# Reshaping a minibinder for a Daphnia LRAT domain-containing protein

An arginine stood out at this site, ending a run of tyrosine, histidine, proline and leucine in one loop. It belonged to our target, an LRAT domain-containing protein from Daphnia.

The target sequence: MDSISLNADSWTGKLVFTEFDHKGSACIRSEWTHSCLRTDLLMGEICANNNITVIRLYKEHVNPVTSELVHHAFVVFKTESRWKYSIERNKTCITLQRSKCLNDILHAACGGFADTSEQKGKGSIGKVVHFLWRNNYLGEHYHPLRSNCIQFASRIFRAFSIQSDALPIHVCDSSDDDPDNYEC

Our starting minibinder, 68 residues long: GVDPADTRRNRDSFLAIFRDLRRRFPDPARFREYFDEFQRALLASHRDYAGYANLEAAFALAERELFG

The predicted pose of the binder on its target:
């Protein structure tokens, strides 16, 4: 059976967590399913003190002269622990990557012309993972027009930016974003 | 396979995008260039997507609506 005749959905329903070492080599630390995202068990895999200080939305454009032709988007978080994280939806899964070196996570994702938006961040990486659970993002299959990398990145950016609009973000984020209330 | 209902939903999504783009880039030659580039880039990046045939069919329908 050739690959063209396989019209099976390639969506895995997993959050794939990858870490870069000091040499810039990546390894998969965990692959989480939807039910795993709810529990505090993820705290051992994610640094407990991972409050978000800066959040950036990267959009890679097909054509340098028009921003309307975006084909790749992801979010980068800088945290108090000095870890840098990125999160991205692709055709098969959601990826969460981290590195002490920002270029490790940017290099793989920025192959073309990119615009960035940057805001002061709120919440923590643990709260980002919980947000994926609460909104069932792993159960939402990839779709090029209705559930793609751009929509996902935009939703995450708005939810964890201090200056984001007051849409669904406030339902998930209001009291848990207090830096004095860090327990992750 | 191609699902006609999903193809129509994708066509409508493309039409919404391109009617907005036409308002901002009313020069017909430049608008056609953007349509062609969007189609090329999206299809090239989604050759392994299960719904590829539906995207391809939806572009053909949208092209007919936009350009006659």
């Amino acid at each position: 059976m050739d690959s063209i005749s396989l019209n099976a959905d390639s969506w895995t329903g997993k959050l794939v967590f990858t870490e870069f070492d000091h040499k810039g080599s990546a390894c998969i630390r965990s692959e989480w399913t939807h039910s795993c995202l709810r529990t505090d068990l993820l705290m051992g895999e994610i640094c407990a003190n991972n409050n978000i200080t800066v959040i950036r939305l990267y959009k890679e454009h097909v054509n340098p002269v028009t921003s309307e032709l975006v084909h790749h988007a992801f979010v980068v978080f800088k945290t108090e622990s000095r870890w840098k994280y990125s999160i991205e939806r692709n055709k098969t899964c959601i990826t969460l990557q981290r590195s002490k070196c920002l270029n490790d996570i940017l290099h793989a994702a920025c192959g073309g012309f990119a615009d960035t938006s940057e805001q002061k961040g709120k919440g923590s990486i643990g709260k980002v993972v919980h947000f994926l659970w609460r909104n069932n993002y792993l159960g939402e299959h990839y779709h090029p027009l209705r559930s793609n990398c751009i929509q996902f990145a935009s939703r995450i950016f708005r939810a964890f930016s201090i200056q984001s609009d007051a849409l669904p973000i406030h339902v998930c984020d209001s009291s848990d974003d207090d830096p004095d209330n860090y327990e992750c | 396979g191609v699902d006609p209902a999903d193809t129509r939903r994708n066509r409508d999504s493309f039409l919404a995008i391109f009617r907005d783009l036409r308002r901002r880039f009313p020069d017909p030659a430049r608008f056609r260039e953007y349509f062609d580039e969007f189609q090329r880039a999206l299809l090239a990046s989604h050759r392994d997507y299960a719904g590829y045939a539906n995207l391809e069919a939806a572009f053909a329908l949208a092209e007919r609506e936009l350009f006659g």

Every structure here was modeled, and every binding effect was predicted rather than measured.

The binder's first helix lay against the target's His143, Leu145 and Arg146. Its second ran past the target's Thr66, Leu69 and Val62 toward Lys91 and Tyr142, and its third touched Pro144. Each candidate carried mutations in the binder and was compared with the baseline, the best design up to that point.

## 1. Asp6Glu

The prediction was that Asp6Glu strengthened binding greatly. On the first helix, aspartate had formed a salt bridge with the target's Arg146. Glutamate kept it and added a hydrogen bond to the target's His143, probably because one more methylene let the carboxylate reach both. This candidate became the baseline.

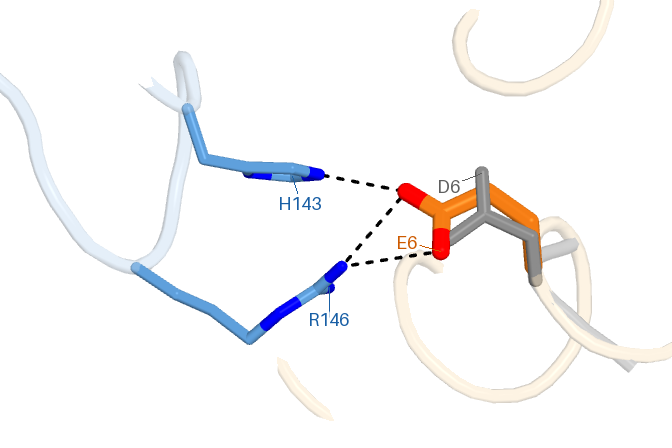
Asp6Glu, with the old side chain in gray, the new one in orange, and the target's His143 and Arg146 in blue. These views use one predicted model apiece and draw its polar contacts as dashes; the text follows the consensus of the predictions, so the two can differ.

## 2. Ala41Phe

Once Ala41Phe was made, predicted binding stayed about the same. This second-helix alanine had rested on the target's Val62, and phenylalanine reached His71 as well. The extra contact brought no clear benefit, so the baseline kept alanine.

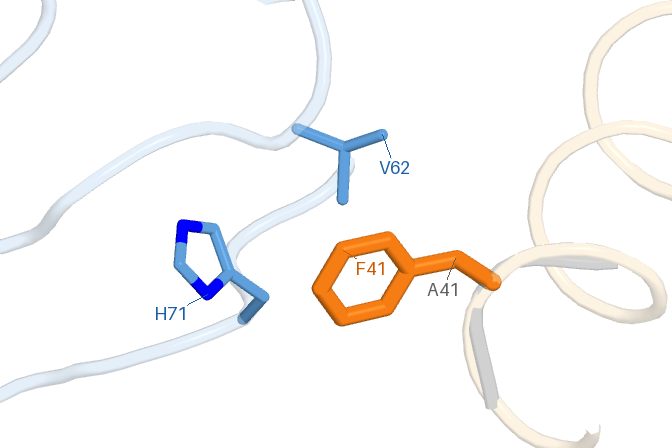
Ala41Phe beside the target's Val62 and His71.

## 3. Arg24Pro, Glu37Phe, Tyr49His

Arg24Pro, Glu37Phe and Tyr49His, applied together, yielded a far looser predicted binder and were dropped. Arg24 and Glu37 had only grazed the target, while Tyr49 had leaned on its Pro144. The candidate could not be placed reliably. Proline may have disrupted the first helix, though its effect was not isolated.

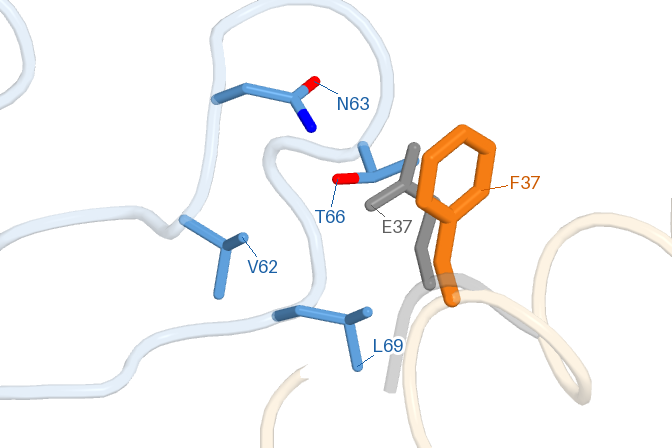
Glu37Phe with the target's Val62, Asn63, Thr66 and Leu69.

## 4. Arg30Glu, Glu37Arg, His46Glu

With Arg30Glu, Glu37Arg and His46Glu in its second helix, the binder was expected to bind much less strongly. No trustworthy complex emerged, and the baseline stood. His46 was a plausible loss, since it alone of the three had been well engaged, touching the target's Lys91 and Pro144 and hydrogen bonding to Tyr142.

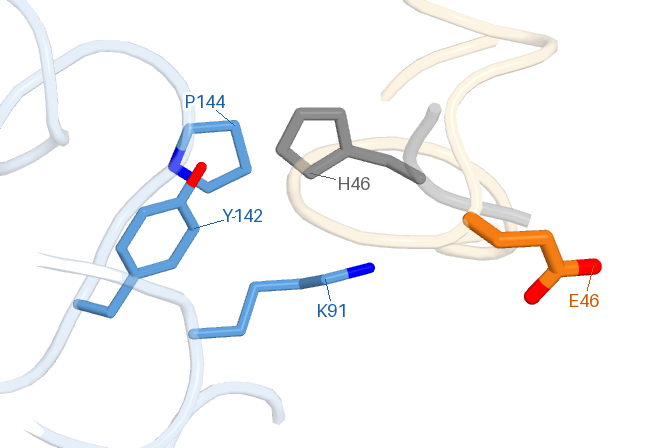
His46Glu, overlaid on the earlier pose, with the target's Lys91, Tyr142 and Pro144.

## 5. Glu6Val, Asn54Leu

Glu6Val with Asn54Leu was flagged for a large drop in predicted affinity and set aside. Its position on the target was uncertain. Asn54, on the third helix, had lacked a steady partner, so suspicion fell on valine, which could not replace Glu6's polar bonds to the target's His143 and Arg146.

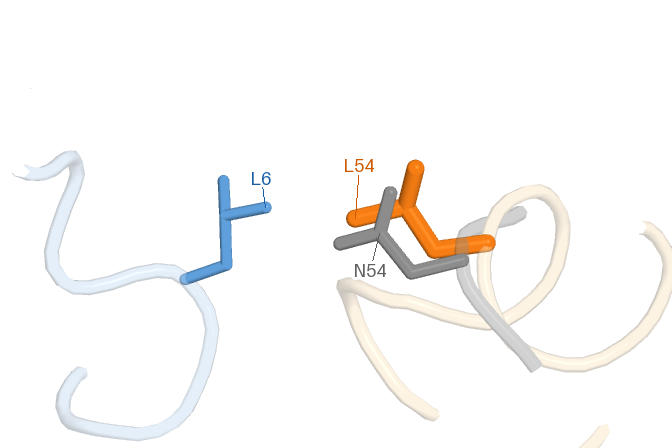
Asn54Leu, overlaid on the earlier pose, with the target's Leu6.

## 6. Arg9Trp, Phe25Ile, Glu37Asp

When Arg9Trp, Phe25Ile and Glu37Asp were introduced, the computed verdict was severe impairment. Tryptophan lay against the target's Arg146, replacing a nearby like charge. However, isoleucine lost Phe25's contact with the target's Glu68, Asp37 remained peripheral, and the binder's Leu55 left the target's Leu145. Any electrostatic relief was apparently outweighed, and the baseline held.

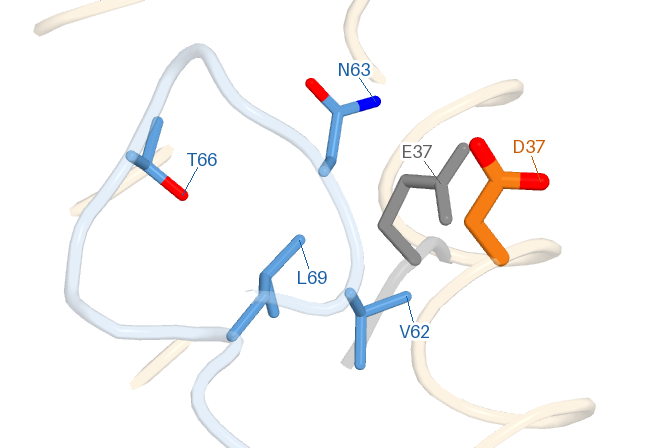
Glu37Asp with the target's Val62, Asn63, Thr66 and Leu69.

## 7. Arg9Asp, Leu55Tyr

The prediction was that Arg9Asp with Leu55Tyr weakened binding sharply, and neither was kept. Aspartate might have complemented the target's Arg146, while tyrosine might have crowded its Pro144 and Leu145, where Leu55 had fitted. Without a dependable structure, both ideas remained conjecture.

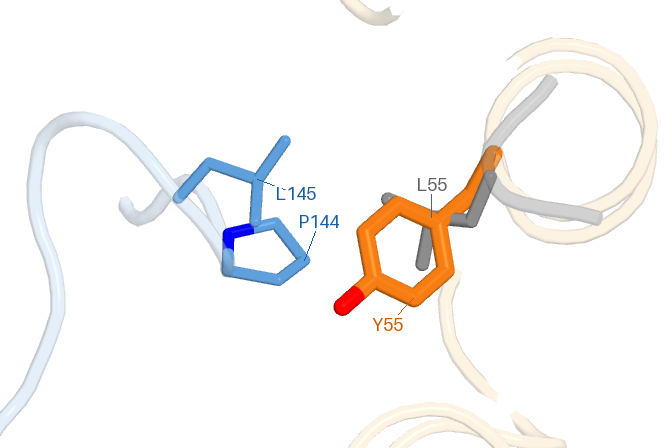
Leu55Tyr beside the target's Pro144 and Leu145.

## 8. Phe25Tyr, Glu37Arg, His46Tyr

Once Phe25Tyr, Glu37Arg and His46Tyr were made, the modeled interaction was undermined. Tyr46 preserved histidine's contacts, including the hydrogen bond to the target's Tyr142, and Arg37 reached the target's Asn63. Tyr25, in a binder loop, lost the target's Glu68. These mixed changes did not clearly explain the decline, and the baseline remained.

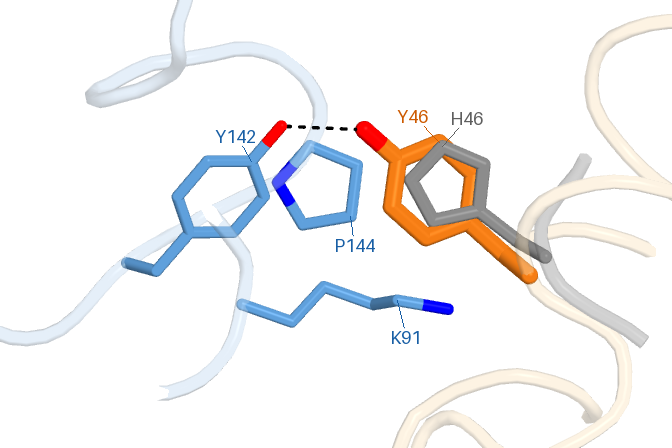
His46Tyr with the target's Lys91, Tyr142 and Pro144.

## 9. Asn10Trp, Tyr49Leu

Asn10Trp and Tyr49Leu, applied to the baseline, yielded a much weaker predicted binder with no reliable placement. Asn10 had hydrogen bonded to the target's His143 and Arg146, an arrangement that bulky tryptophan probably could not reproduce. Tyr49's ring, which had met the target's Pro144, disappeared too. Both mutations were discarded.

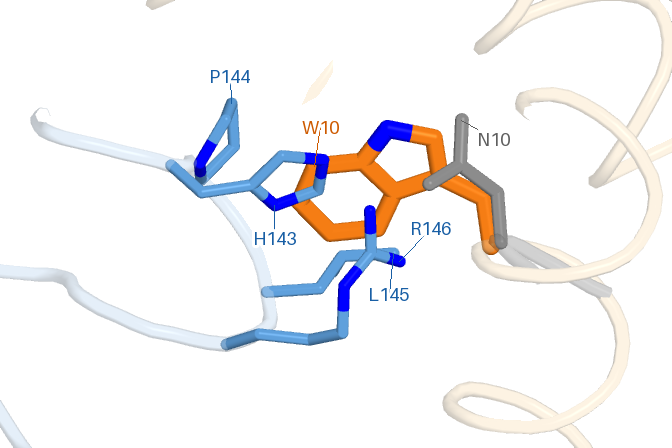
Asn10Trp, overlaid on the earlier pose, with the target's His143 through Arg146.

## 10. Arg24Lys, Phe38Gln

With Arg24Lys and Phe38Gln, the binder was expected to bind less strongly. Lysine, like arginine, only brushed the target's Glu68. Glutamine still touched the target's Leu69 and gained a hydrogen bond to Ser67, but the binder shifted. An amide was probably a poorer partner for leucine than a phenyl ring, and the baseline stood.

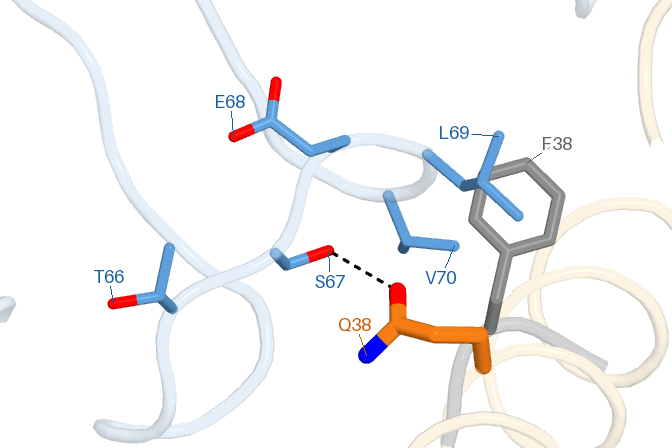
Phe38Gln with the target's Thr66 through Val70.

## 11. Phe14Leu, Tyr34Val, Ser45Glu

Phe14Leu, Tyr34Val and Ser45Glu registered a rise in predicted affinity. Leu14 stayed on the target's Leu145, while position 34 traded the target's Thr66 for Leu69, a hydrophobic match for valine. Glu45 retained a backbone hydrogen bond to the target's Lys91 and added a hydrogen bond to His71. No mutation could be credited alone, and all three entered the baseline.

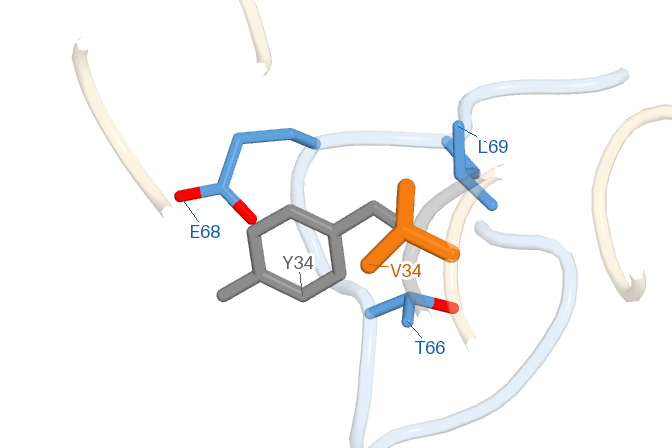
Tyr34Val with the target's Thr66, Glu68 and Leu69.

## 12. Ala41Ile, Ala50Pro

When Ala41Ile and Ala50Pro were introduced, the computed verdict was improvement, and both were carried forward. Isoleucine extended from the target's Val62 to His71, and proline from the target's Ala8 to Asp9. The binder's Phe18 and Phe38 also gained contacts with the target's Leu69 and Val62, respectively.

Phenylalanine at position 41 had reached His71 without benefit, so that contact alone seemed insufficient. Isoleucine's shape may have mattered, or proline may have stiffened the binder's loop.

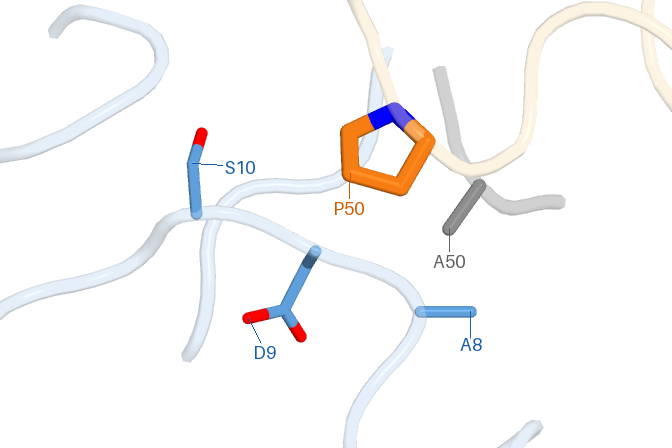
Ala50Pro with the target's Ala8, Asp9 and Ser10.

## 13. Phe38Ile, Ile41Ala

The prediction was that Phe38Ile with Ile41Ala weakened binding. Position 38 lost the target's Val62, position 41 lost its His71, and the binder moved, with Phe18 leaving the target's Leu69. The two smaller side chains probably underfilled this patch, and neither was kept.

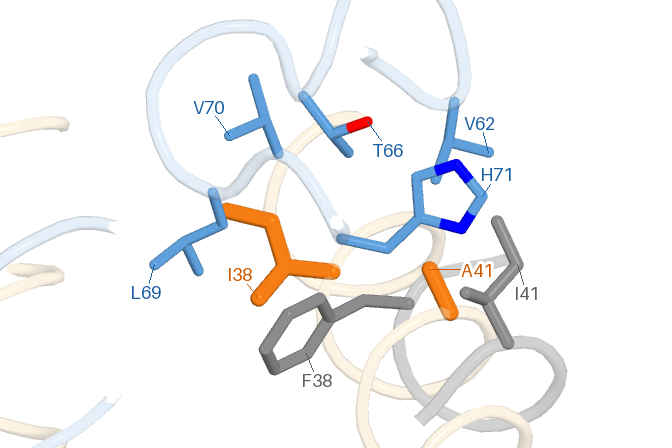
Phe38Ile and Ile41Ala with the target's Val62, Leu69 and His71.

## 14. Phe38Val, Tyr49Thr, Gly51Leu

Once Phe38Val, Tyr49Thr and Gly51Leu were made, the modeled interaction was badly undermined. Valine lost the target's Val62, and threonine lost its Pro144, although Leu51 picked that contact up. The binder shifted, and Glu6's hydrogen bond to the target's His143 vanished. Removing two rings may have unsettled the wider interface. The baseline was retained.

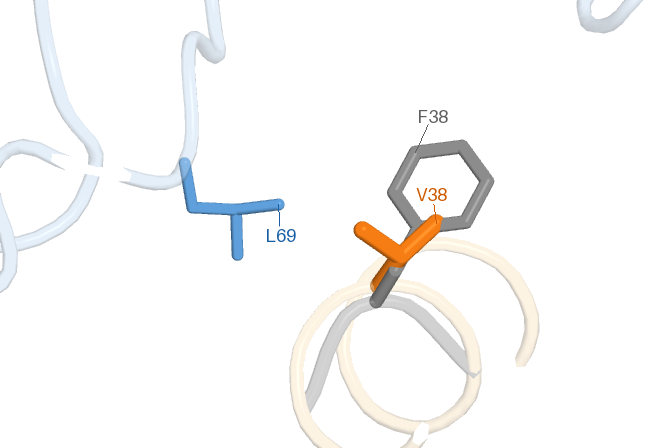
Phe38Val beside the target's Leu69.

## 15. Asn10Gln, Phe25Tyr, Asp48Glu

Asn10Gln, Phe25Tyr and Asp48Glu, applied together, yielded a looser predicted binder and were dropped. Tyr25 gained a hydrogen bond to the target's Thr66, but Gln10 lost one to its Arg146, and Glu48 lost the salt bridge to its Lys91. An extra methylene, useful at position 6, may have misaligned these polar groups.

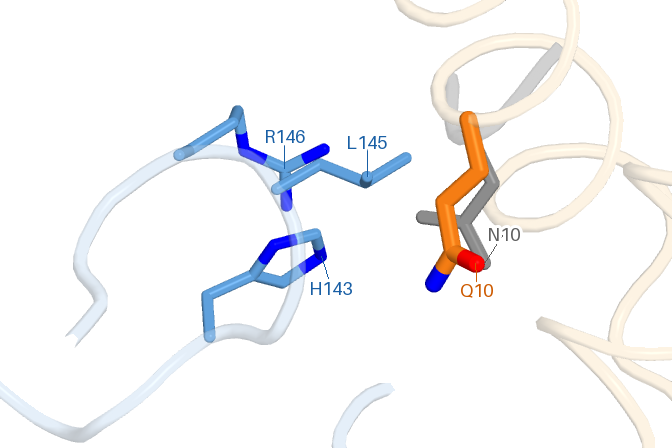
Asn10Gln with the target's His143, Leu145 and Arg146.

## 16. Phe18Gln, His46Asn, Gly51Leu

With Phe18Gln, His46Asn and Gly51Leu, the binder was expected to bind less strongly. Gln18 left the target's Leu69, Asn46 kept only its Pro144, and Leu51 found no stable partner. The binder settled differently, and new contacts, including one from Glu37 to the target's Ser67, apparently did not compensate. The baseline held.

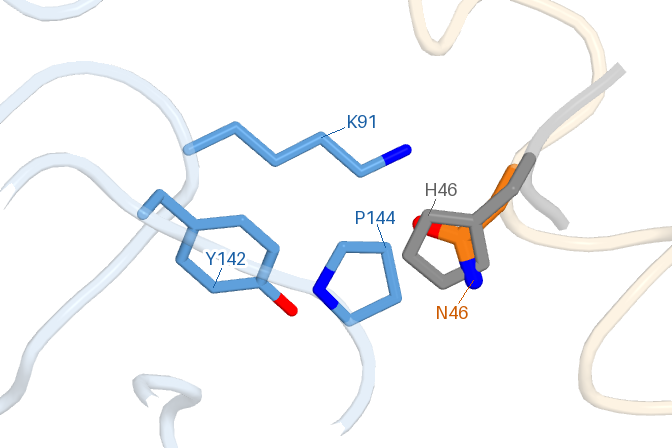
His46Asn with the target's Lys91, Tyr142 and Pro144.

## What the predictions favored

Candidate 12 was the best overall, predicted to bind far better than the start. It carried Asp6Glu, Phe14Leu, Tyr34Val, Ala41Ile, Ser45Glu and Ala50Pro.

Its sequence: GVDPAETRRNRDSLLAIFRDLRRRFPDPARFREVFDEFQRILLAEHRDYPGYANLEAAFALAERELFG

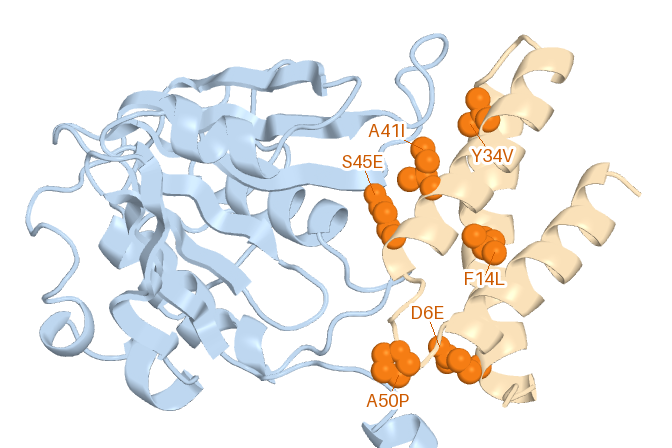
The final complex, with the target in pale blue, the binder in pale orange, and side chains that differed from the start as orange spheres.

At the target's His143 and Arg146, the predictions favored polar side chains of suitable reach: glutamate at binder position 6, the only gain isolated to one mutation, and asparagine at 10. Beside them, the binder's Leu14 and Leu55 covered the target's Leu145.

Across the target's Val62, Leu69 and His71, they favored hydrophobic coverage from the binder's Phe18, Val34, Phe38 and Ile41, edged by Glu45's hydrogen bond. The binder's His46, Asp48, Tyr49 and Pro50 completed the interface, meeting the target's Tyr142, Lys91, Pro144 and Ala8, respectively.

The cautions came from combined mutations and were less certain. The predictions disfavored candidates that removed the acid at binder position 6, enlarged residues 10, 48 or 55, replaced Phe25 or His46, or gave up the aromatic rings at 18, 38 or 49.